# Tuning a minibinder against a cyanobacterial phosphatase-like domain

The target is a beta-lactamase hydrolase-like protein with a phosphatase-like domain, from Cyanophyceae.

Target sequence: MKTIRKINDDLAIAGQLTSDQLPQITQQGFKSVVNLRSPDEEGFLSNEQQEIEALGLYYINVPIKVEGINDEVAAQVLQKIDELSKPALVHCNNSMRSAAIALMHIATHQGVSLGQAFTQAEQLGLFGTNTPKKL

Starting 92-residue minibinder: NNFSKPPISKEELIDTLARLAALAKEGDPLDRAFIIEPLVHFILKQVRERNGFAFSKEDKQRLIDLLMKDDLEEVAKIVEKRYAEHEKEIGQ

Modelled complex:
Amino acid sequence: MKTIRKINDDLAIAGQLTSDQLPQITQQGFKSVVNLRSPDEEGFLSNEQQEIEALGLYYINVPIKVEGINDEVAAQVLQKIDELSKPALVHCNNSMRSAAIALMHIATHQGVSLGQAFTQAEQLGLFGTNTPKKL
Amino acid sequence: NNFSKPPISKEELIDTLARLAALAKEGDPLDRAFIIEPLVHFILKQVRERNGFAFSKEDKQRLIDLLMKDDLEEVAKIVEKRYAEHEKEIGQ
């Protein structure tokens, strides 16, 4: 089961959500889900939008490809996140794209320096493999 | 003009890039591109917005490649060179 990592009261990140995690997402009070996976990437779940929306949650797919990431793409993702009802859950396959977006969000939305944003990412273990650090 | 945050010093930029490389090592090696490349673009955009100058496309790519290899000494040289060029451009 993929770990959901809370960033703050507004935002959490995860890898690919599974159907058995959906009750947890609802129980934790999430209002919106952002899927960063490309529809053409291996393992993309075409039925995810329908399952999320059936729970009464907002869903948006904002694809990020490694070879296509630039300042404009990152800014568009951050803007879309700002527009969503919170708390929002941002996910991809193994949480790494979501972790990068979360770091950018910390650096631009929390009134902290770049160094402080990196310190938070380190303390939260956002880029660590399957071993979440305590909050 | 932007009054919200001070310019990013070359030392702060070098340290931030070194920390990015360290974070990328903690993840799966196959995912380093998802960590390094987009965050280099983001960090250098902050430099452009706060300091008023940009790194060339070639230097951005060079920095990405060097961070993938953990060659932090060469990263520092590129940053120092660009800051020195900017200081000369503005007569500092």

The site is mostly helical. Target Met96, Ala100, Leu103, Met104, Leu114, Phe118 and Phe127 form a hydrophobic surface, bordered by a loop carrying Val66 and Ile69 and by polar residues such as Asp71, Asn94 and Glu122. The binder lays its first two helices across it.

All structures and binding effects here are computed, and none has been tested experimentally. Each variant is built on, and compared with, the best design so far: the incumbent.

## 1. D28Q, L39Y and H41Y

Problem: Binder Leu39, on helix 2, rests against target Ala100, Leu103 and Met104. His41 grazes target Ile69 and Asp71, and the binder's loop residue Asp28 has no steady partner. What do these swaps do?

Solution: They are predicted to be very harmful. Tyr39 hydrogen-bonds to the target's Ala100 backbone and reaches Phe118 and Phe127, but leaves Met104. Binder Asp31 loses its bond to target Asn94. The bulky, polar-tipped ring may fit poorly here.

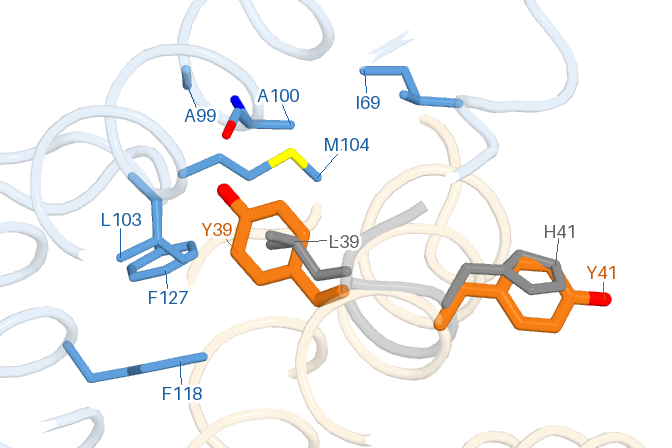
L39Y and H41Y near target Ile69, Ala100 and Phe118, with old side chains gray, new ones orange and target residues blue. These views use one predicted model apiece and draw its polar contacts as dashes; a bond that most other predictions lack is treated as absent in the text.

## 2. L20R and L39V

Problem: Binder Leu20, on helix 1, touches target Phe118. What if it becomes arginine while Leu39, on the hydrophobic surface, shrinks to valine?

Solution: The pair is computed to be highly unfavorable, and no reliable pose emerges. A buried charge or an underfilled pocket could be responsible.

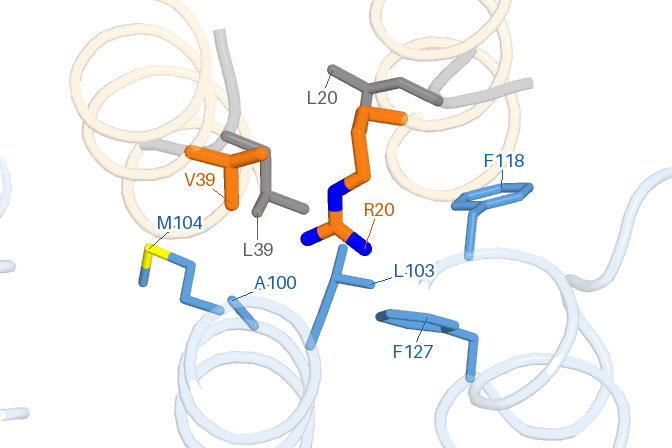
L39V and L20R near target Ala100, Leu103 and Phe118.

## 3. L23Y, A33M and L39E

Problem: Binder Leu23 contacts target Phe118, Glu122 and Phe127, while Ala33 brushes target Val66. How does enlarging both, with an acid replacing Leu39, fare?

Solution: This variant is predicted to bind more weakly. In a shifted pose, Tyr23 hydrogen-bonds to target Glu122 and Met33 meets target Val66 and Glu67, but Glu39 retains only target Leu103. Burying a carboxylate probably costs more than the additions return.

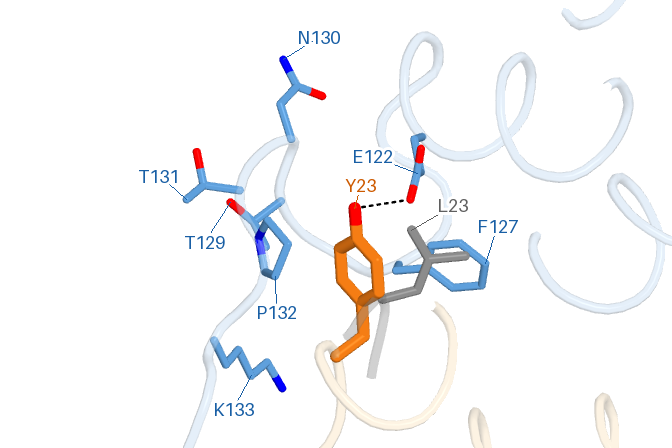
L23Y beside target Glu122, Phe127 and Pro132.

## 4. L20Y and E26L

Problem: On binder helix 1, Leu20 meets target Phe118 and Glu26 skims the target's Phe127 loop. Do tyrosine and leucine suit these spots?

Solution: The swaps are predicted to impair binding severely. Tyr20 still touches Phe118, and Leu26 hardly reaches Phe127. The contacts change too little to explain the drop.

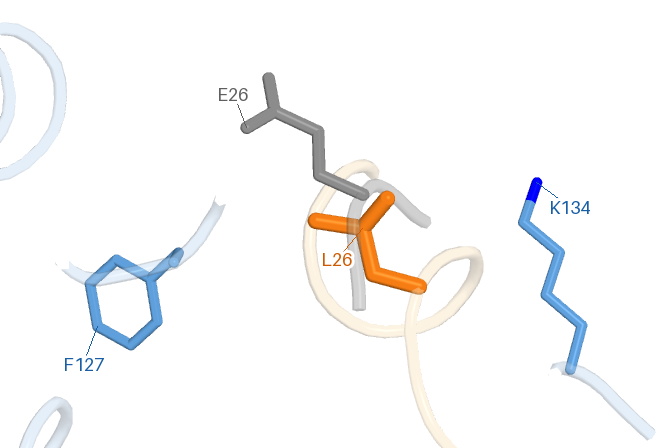
E26L near target Phe127 and Lys134.

## 5. L20T and I43A

Problem: Binder Leu20 and Ile43 lean on target Phe118 from different helices. What happens when both shrink?

Solution: The variant is predicted to bind much more tightly and becomes the incumbent. Thr20 and Ala43 only graze the target, but binder Leu39 gains target Leu114, Lys5 reaches target Gly111, and Asp31 forms a salt bridge with target Arg97. Less bulk around Phe118 may let the helices settle, though neither swap can be credited alone.

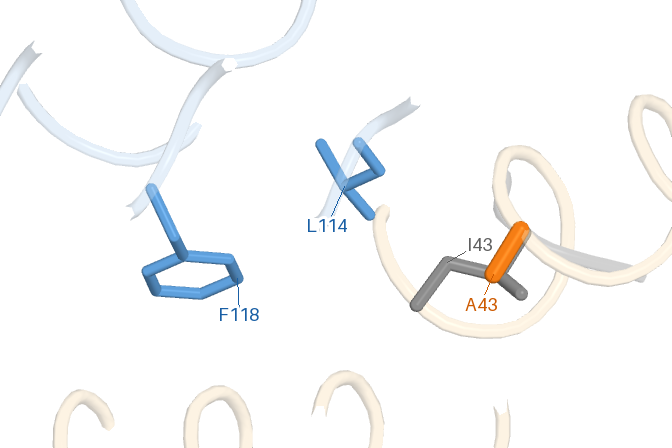
I43A beside target Leu114 and Phe118.

## 6. D28T and E37D

Problem: Binder Asp28 now brushes target Asn94, and Glu37 lies against target Ile69. Do a threonine and a shorter acid matter?

Solution: They are predicted to be harmless but bring no gain, so the incumbent stays. Asp37 keeps the Ile69 contact and Thr28 has no steady partner, suggesting that little of importance changes.

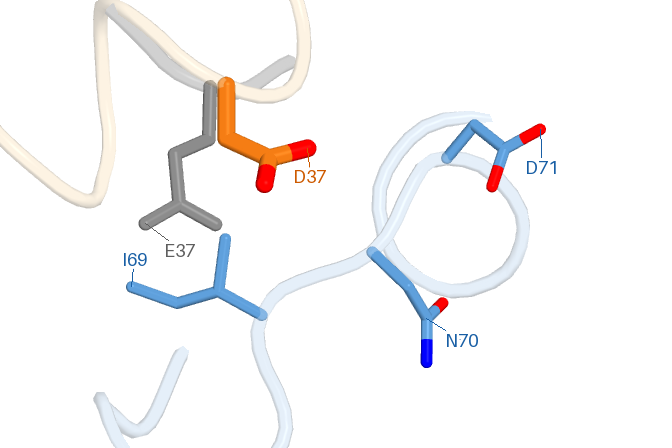
E37D beside target Ile69, Asn70 and Asp71.

## 7. E26Q, P38N and D70G

Problem: Binder Glu26 skims target Met96 and the Phe127 loop, Pro38 sits on target Ile69 and Met104, and the binder's loop residue Asp70 makes no lasting contact. What follows from replacing them?

Solution: The combination is predicted to improve binding and is carried forward. Gln26 settles on target Met96, Asn38 meets target Ala74 and Met104, and binder Asp31 regains target Asn94. A neutral amide may sit beside methionine more easily than an acid, but the swaps are not separated.

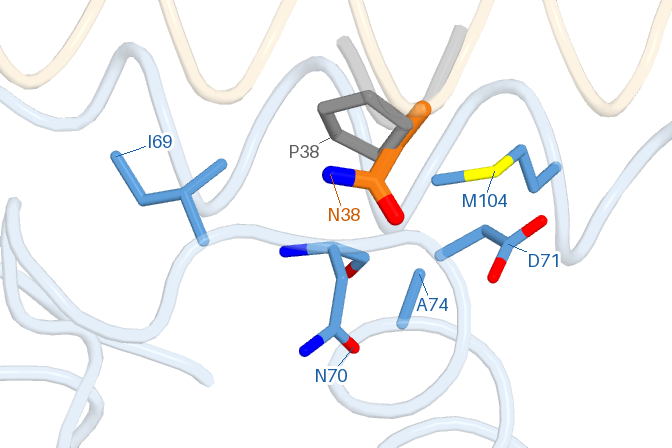
P38N among target Ile69, Ala74 and Met104.

## 8. E12D and D28M

Problem: Binder Glu12, on helix 1, hydrogen-bonds to target Ser113, while Asp28 lies at the edge of target Asn94. Can aspartate and methionine stand in?

Solution: The pair is predicted to be very harmful, leaving the binder's placement uncertain. Aspartate may be too short to reach Ser113, though Met28 could also contribute.

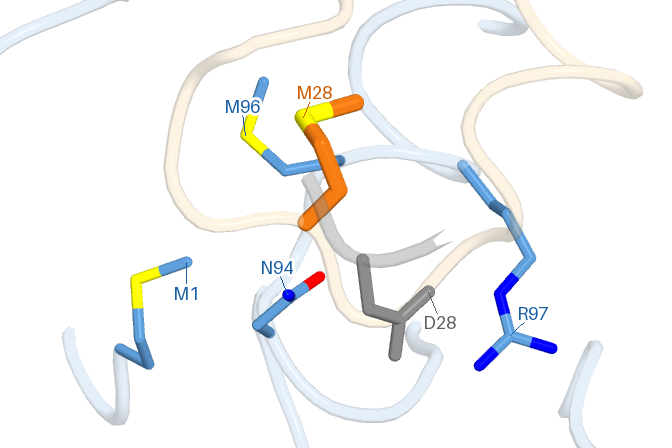
D28M near target Asn94, Met96 and Arg97, with the variant laid onto the incumbent's pose.

## 9. E12A and I35S

Problem: Binder Glu12 bonds to target Ser113, and Ile35, on helix 2, covers target Met96. How do smaller side chains fare?

Solution: They are computed to be strongly unfavorable. Ala12 loses its partner, and Ser35 trades packing for a hydrogen bond to the Met96 backbone. The salt bridge from binder Lys60 to target Asp71 also goes. The new bond probably cannot repay these losses.

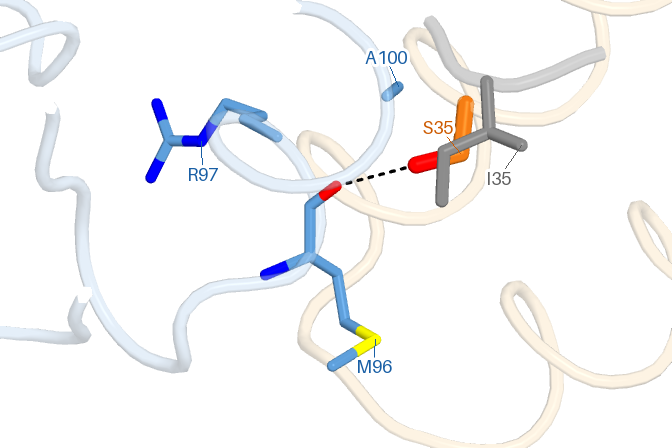
I35S beside target Met96, Arg97 and Ala100.

## 10. L23Q, A33L and L39R

Problem: Binder Leu23 touches target Met96, Phe118 and Phe127, Ala33 grazes target Ile69, and Leu39 nestles among target Ala100, Met104, Leu114 and Phe118. What if both leucines turn polar and the alanine grows?

Solution: Binding is predicted to be far weaker, with no dependable pose. Arginine's charge among hydrophobic side chains is a plausible cause.

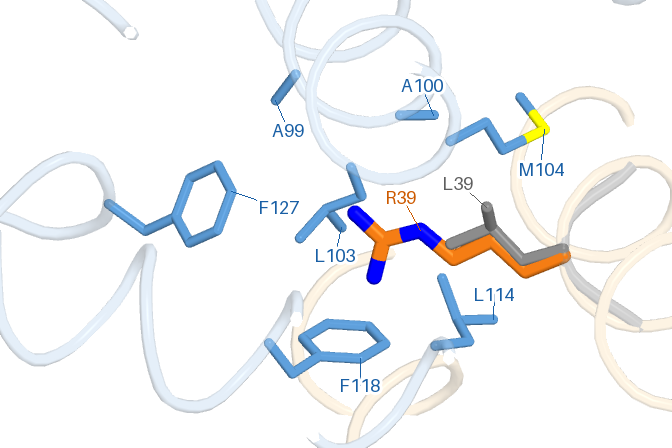
L39R among target Ala100, Met104 and Phe118, with the variant laid onto the incumbent's pose.

## 11. E12T and L30E

Problem: Binder Leu30, early in helix 2, rests on target Val66 and Ile69, while Glu12 holds target Ser113. What do these replacements change?

Solution: They are predicted to impair binding. Thr12 makes no steady contact, and Glu30 keeps only Val66. Both the missing hydrogen bond and an acid against nonpolar residues may count.

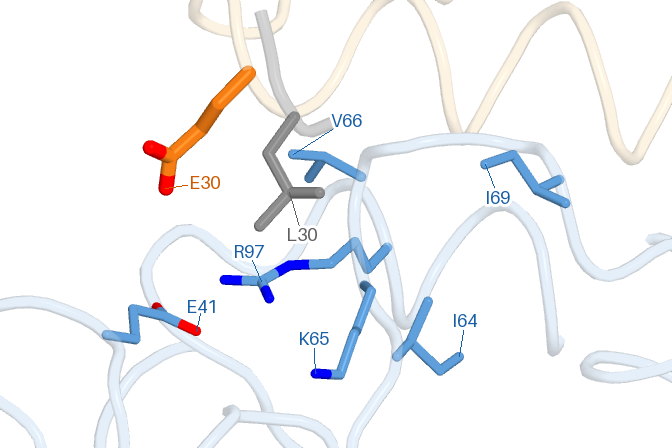
L30E near target Val66, Ile69 and Arg97.

## 12. F34M, I35E and R50V

Problem: Along binder helix 2, Phe34 contacts target Ile64, Arg97, Ala100 and Ile101, Ile35 covers target Met96, and Arg50 bonds to the target's Gly111 backbone. How does changing them together play out?

Solution: The variant is predicted to bind much more weakly. The pose shifts, with Met34 on target Val66 and Met96, Glu35 bonded to the target's Gly128 backbone, and Val50 unengaged. Losing anchors at both ends of the helix may unseat it.

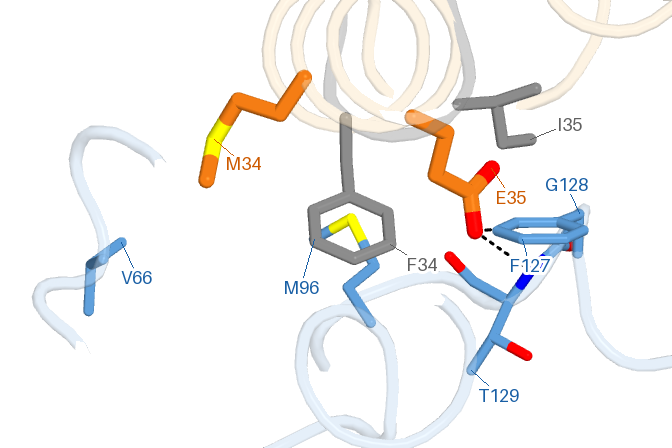
F34M and I35E near target Val66, Met96 and Gly128, with the old binder laid onto the new pose.

## 13. N38P and H41G

Problem: Binder Asn38 touches target Ala74 and Met104, and His41 hydrogen-bonds to target Asp71. What if proline returns and the histidine becomes glycine?

Solution: The pair is predicted to be helpful, giving a new incumbent. Pro38 rests on target Ile69, while Gly41 scarcely reaches Asp71. Binder Phe34 gains target Lys65 and Val66, and Ile35 gains target Ala100. Proline and glycine usually destabilize helices, but here they may let helix 2 fit the target's loop more closely.

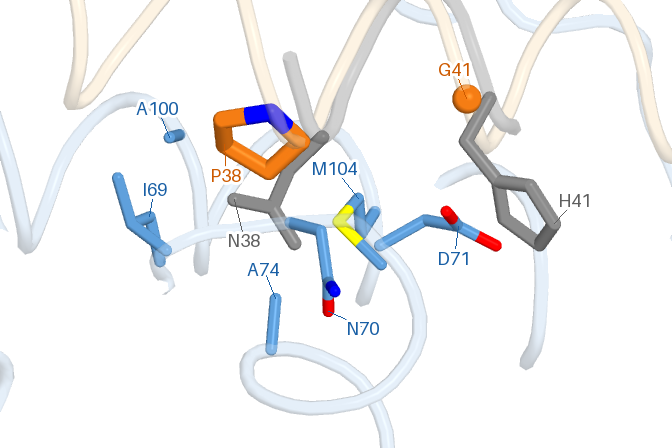
N38P and H41G near target Ile69, Asp71 and Met104.

## 14. R19V, L39F and R50N

Problem: Binder Arg19 lies on target Phe118, hydrogen-bonds to Gly115 and Thr119, and pairs with Glu122. Leu39 fills the hydrophobic center, and Arg50 holds target Gly111. How do these swaps compare?

Solution: They are computed to be very unfavorable. Phe39 keeps leucine's partners, but Val19 retains only Phe118 and Asn50 loses contact. The arginines' lost polar bonds are a likely cause, although the ring could also crowd the center.

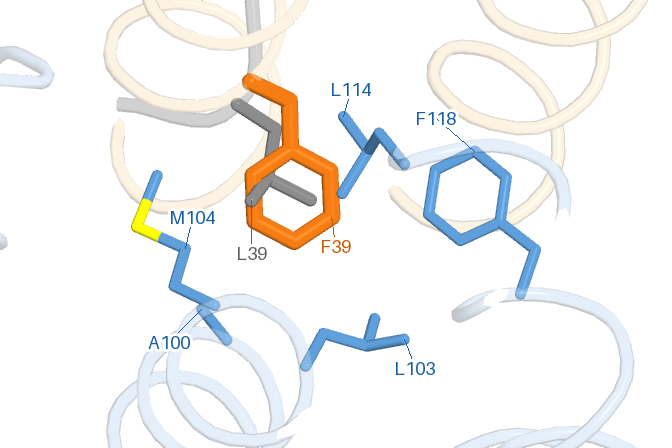
L39F among target Leu103, Met104, Leu114 and Phe118.

## 15. L23G and D31M

Problem: Binder Leu23 sits against target Phe118 and Phe127, and Asp31 bonds to target Asn94. What do glycine and methionine do here?

Solution: They are predicted to impair binding greatly. The binder shifts, Gly23 only brushes Phe127, and Met31 lands on target Met96 and Phe127. Binder Glu12 also releases target Ser113. Removing the leucine probably leaves a gap that methionine cannot make up for.

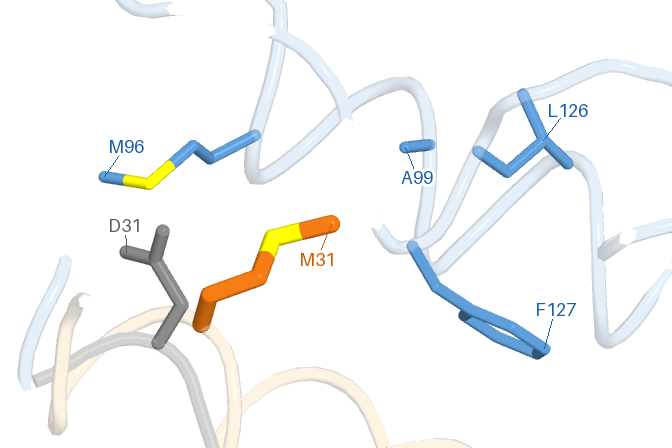
D31M near target Met96 and Phe127, with the old binder laid onto the new pose.

## 16. K5N, R19I and F42K

Problem: Binder Lys5, in a loop, touches target Gly111, Arg19 bridges to target Glu122, and Phe42 covers target Met104, Ala107 and Leu114. What comes of swapping them?

Solution: The result is computed to be unfavorable. Asn5 hardly reaches Gly111, and Ile19 keeps only target Phe118. Lys42 leaves Ala107 and hydrogen-bonds to target Thr108, apparently too little to offset the lost ring and arginine bonds.

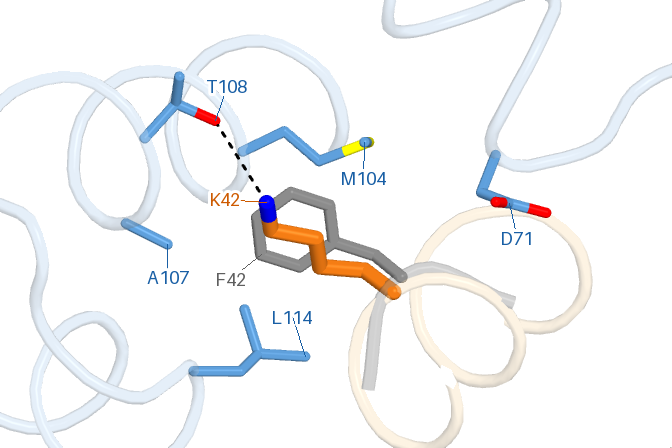
F42K beside target Met104, Thr108 and Leu114.

## 17. A33L and A76F

Problem: Binder Ala33 skims target Val66 and Ile69, while Ala76, on helix 4, touches target Leu135. Is more hydrophobic bulk useful?

Solution: It is predicted to be harmful. Leu33 meets Ile69, but Phe76 has no steady partner, and binder Ile35 loses target Ala100. The ring may not fit where alanine does.

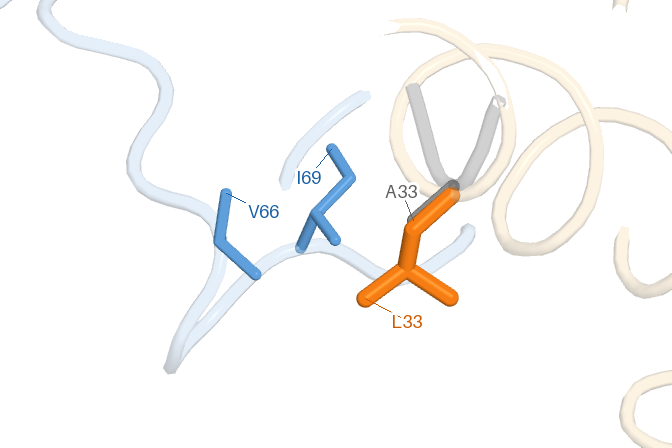
A33L beside target Val66 and Ile69.

## What this target wants

The best design is variant 13, which carries L20T, E26Q, H41G, I43A and D70G. It has a confidently modeled interface and is predicted to bind much more tightly than the start.

Final sequence: NNFSKPPISKEELIDTLARTAALAKQGDPLDRAFIIEPLVGFALKQVRERNGFAFSKEDKQRLIDLLMKGDLEEVAKIVEKRYAEHEKEIGQ

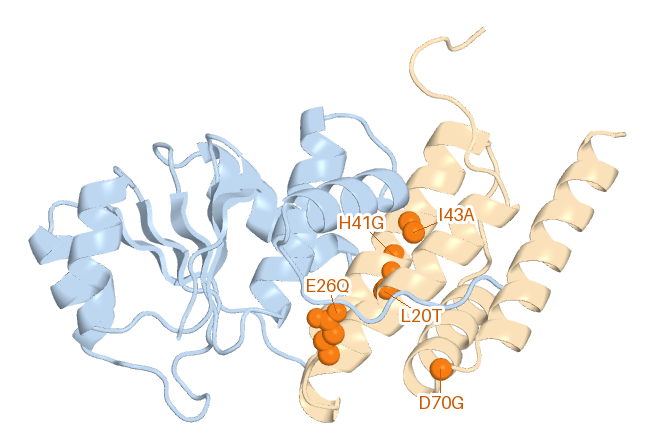
The final complex, with the target pale blue, the binder pale orange and side chains that differ from the start as orange spheres.

The predictions favor a hydrophobic center of the right size. Binder Leu39 sits among target Ala100, Leu103, Met104, Leu114 and Phe118, and every variant replacing it with a smaller, aromatic or charged residue fares worse. Binder Leu23, Phe34, Ile35 and Phe42 extend that nonpolar face. Small side chains are favored at binder positions 20 and 43, as is Pro38 paired with Gly41.

Around the rim, the models favor polar side chains that reach their partners: Glu12 to target Ser113, Arg19 to target Thr119 and Glu122, Gln26 to the target's Gly128 backbone, Asp31 to target Asn94, and Gln46 and Arg50 to the target's backbone from Gly111 to Leu114.

Because the swaps come in groups, each single-position preference is an inference. Overall, the predictions argue against putting charge in the center, crowding target Phe118, shortening the long polar anchors, or trading hydrophobic packing for an isolated hydrogen bond.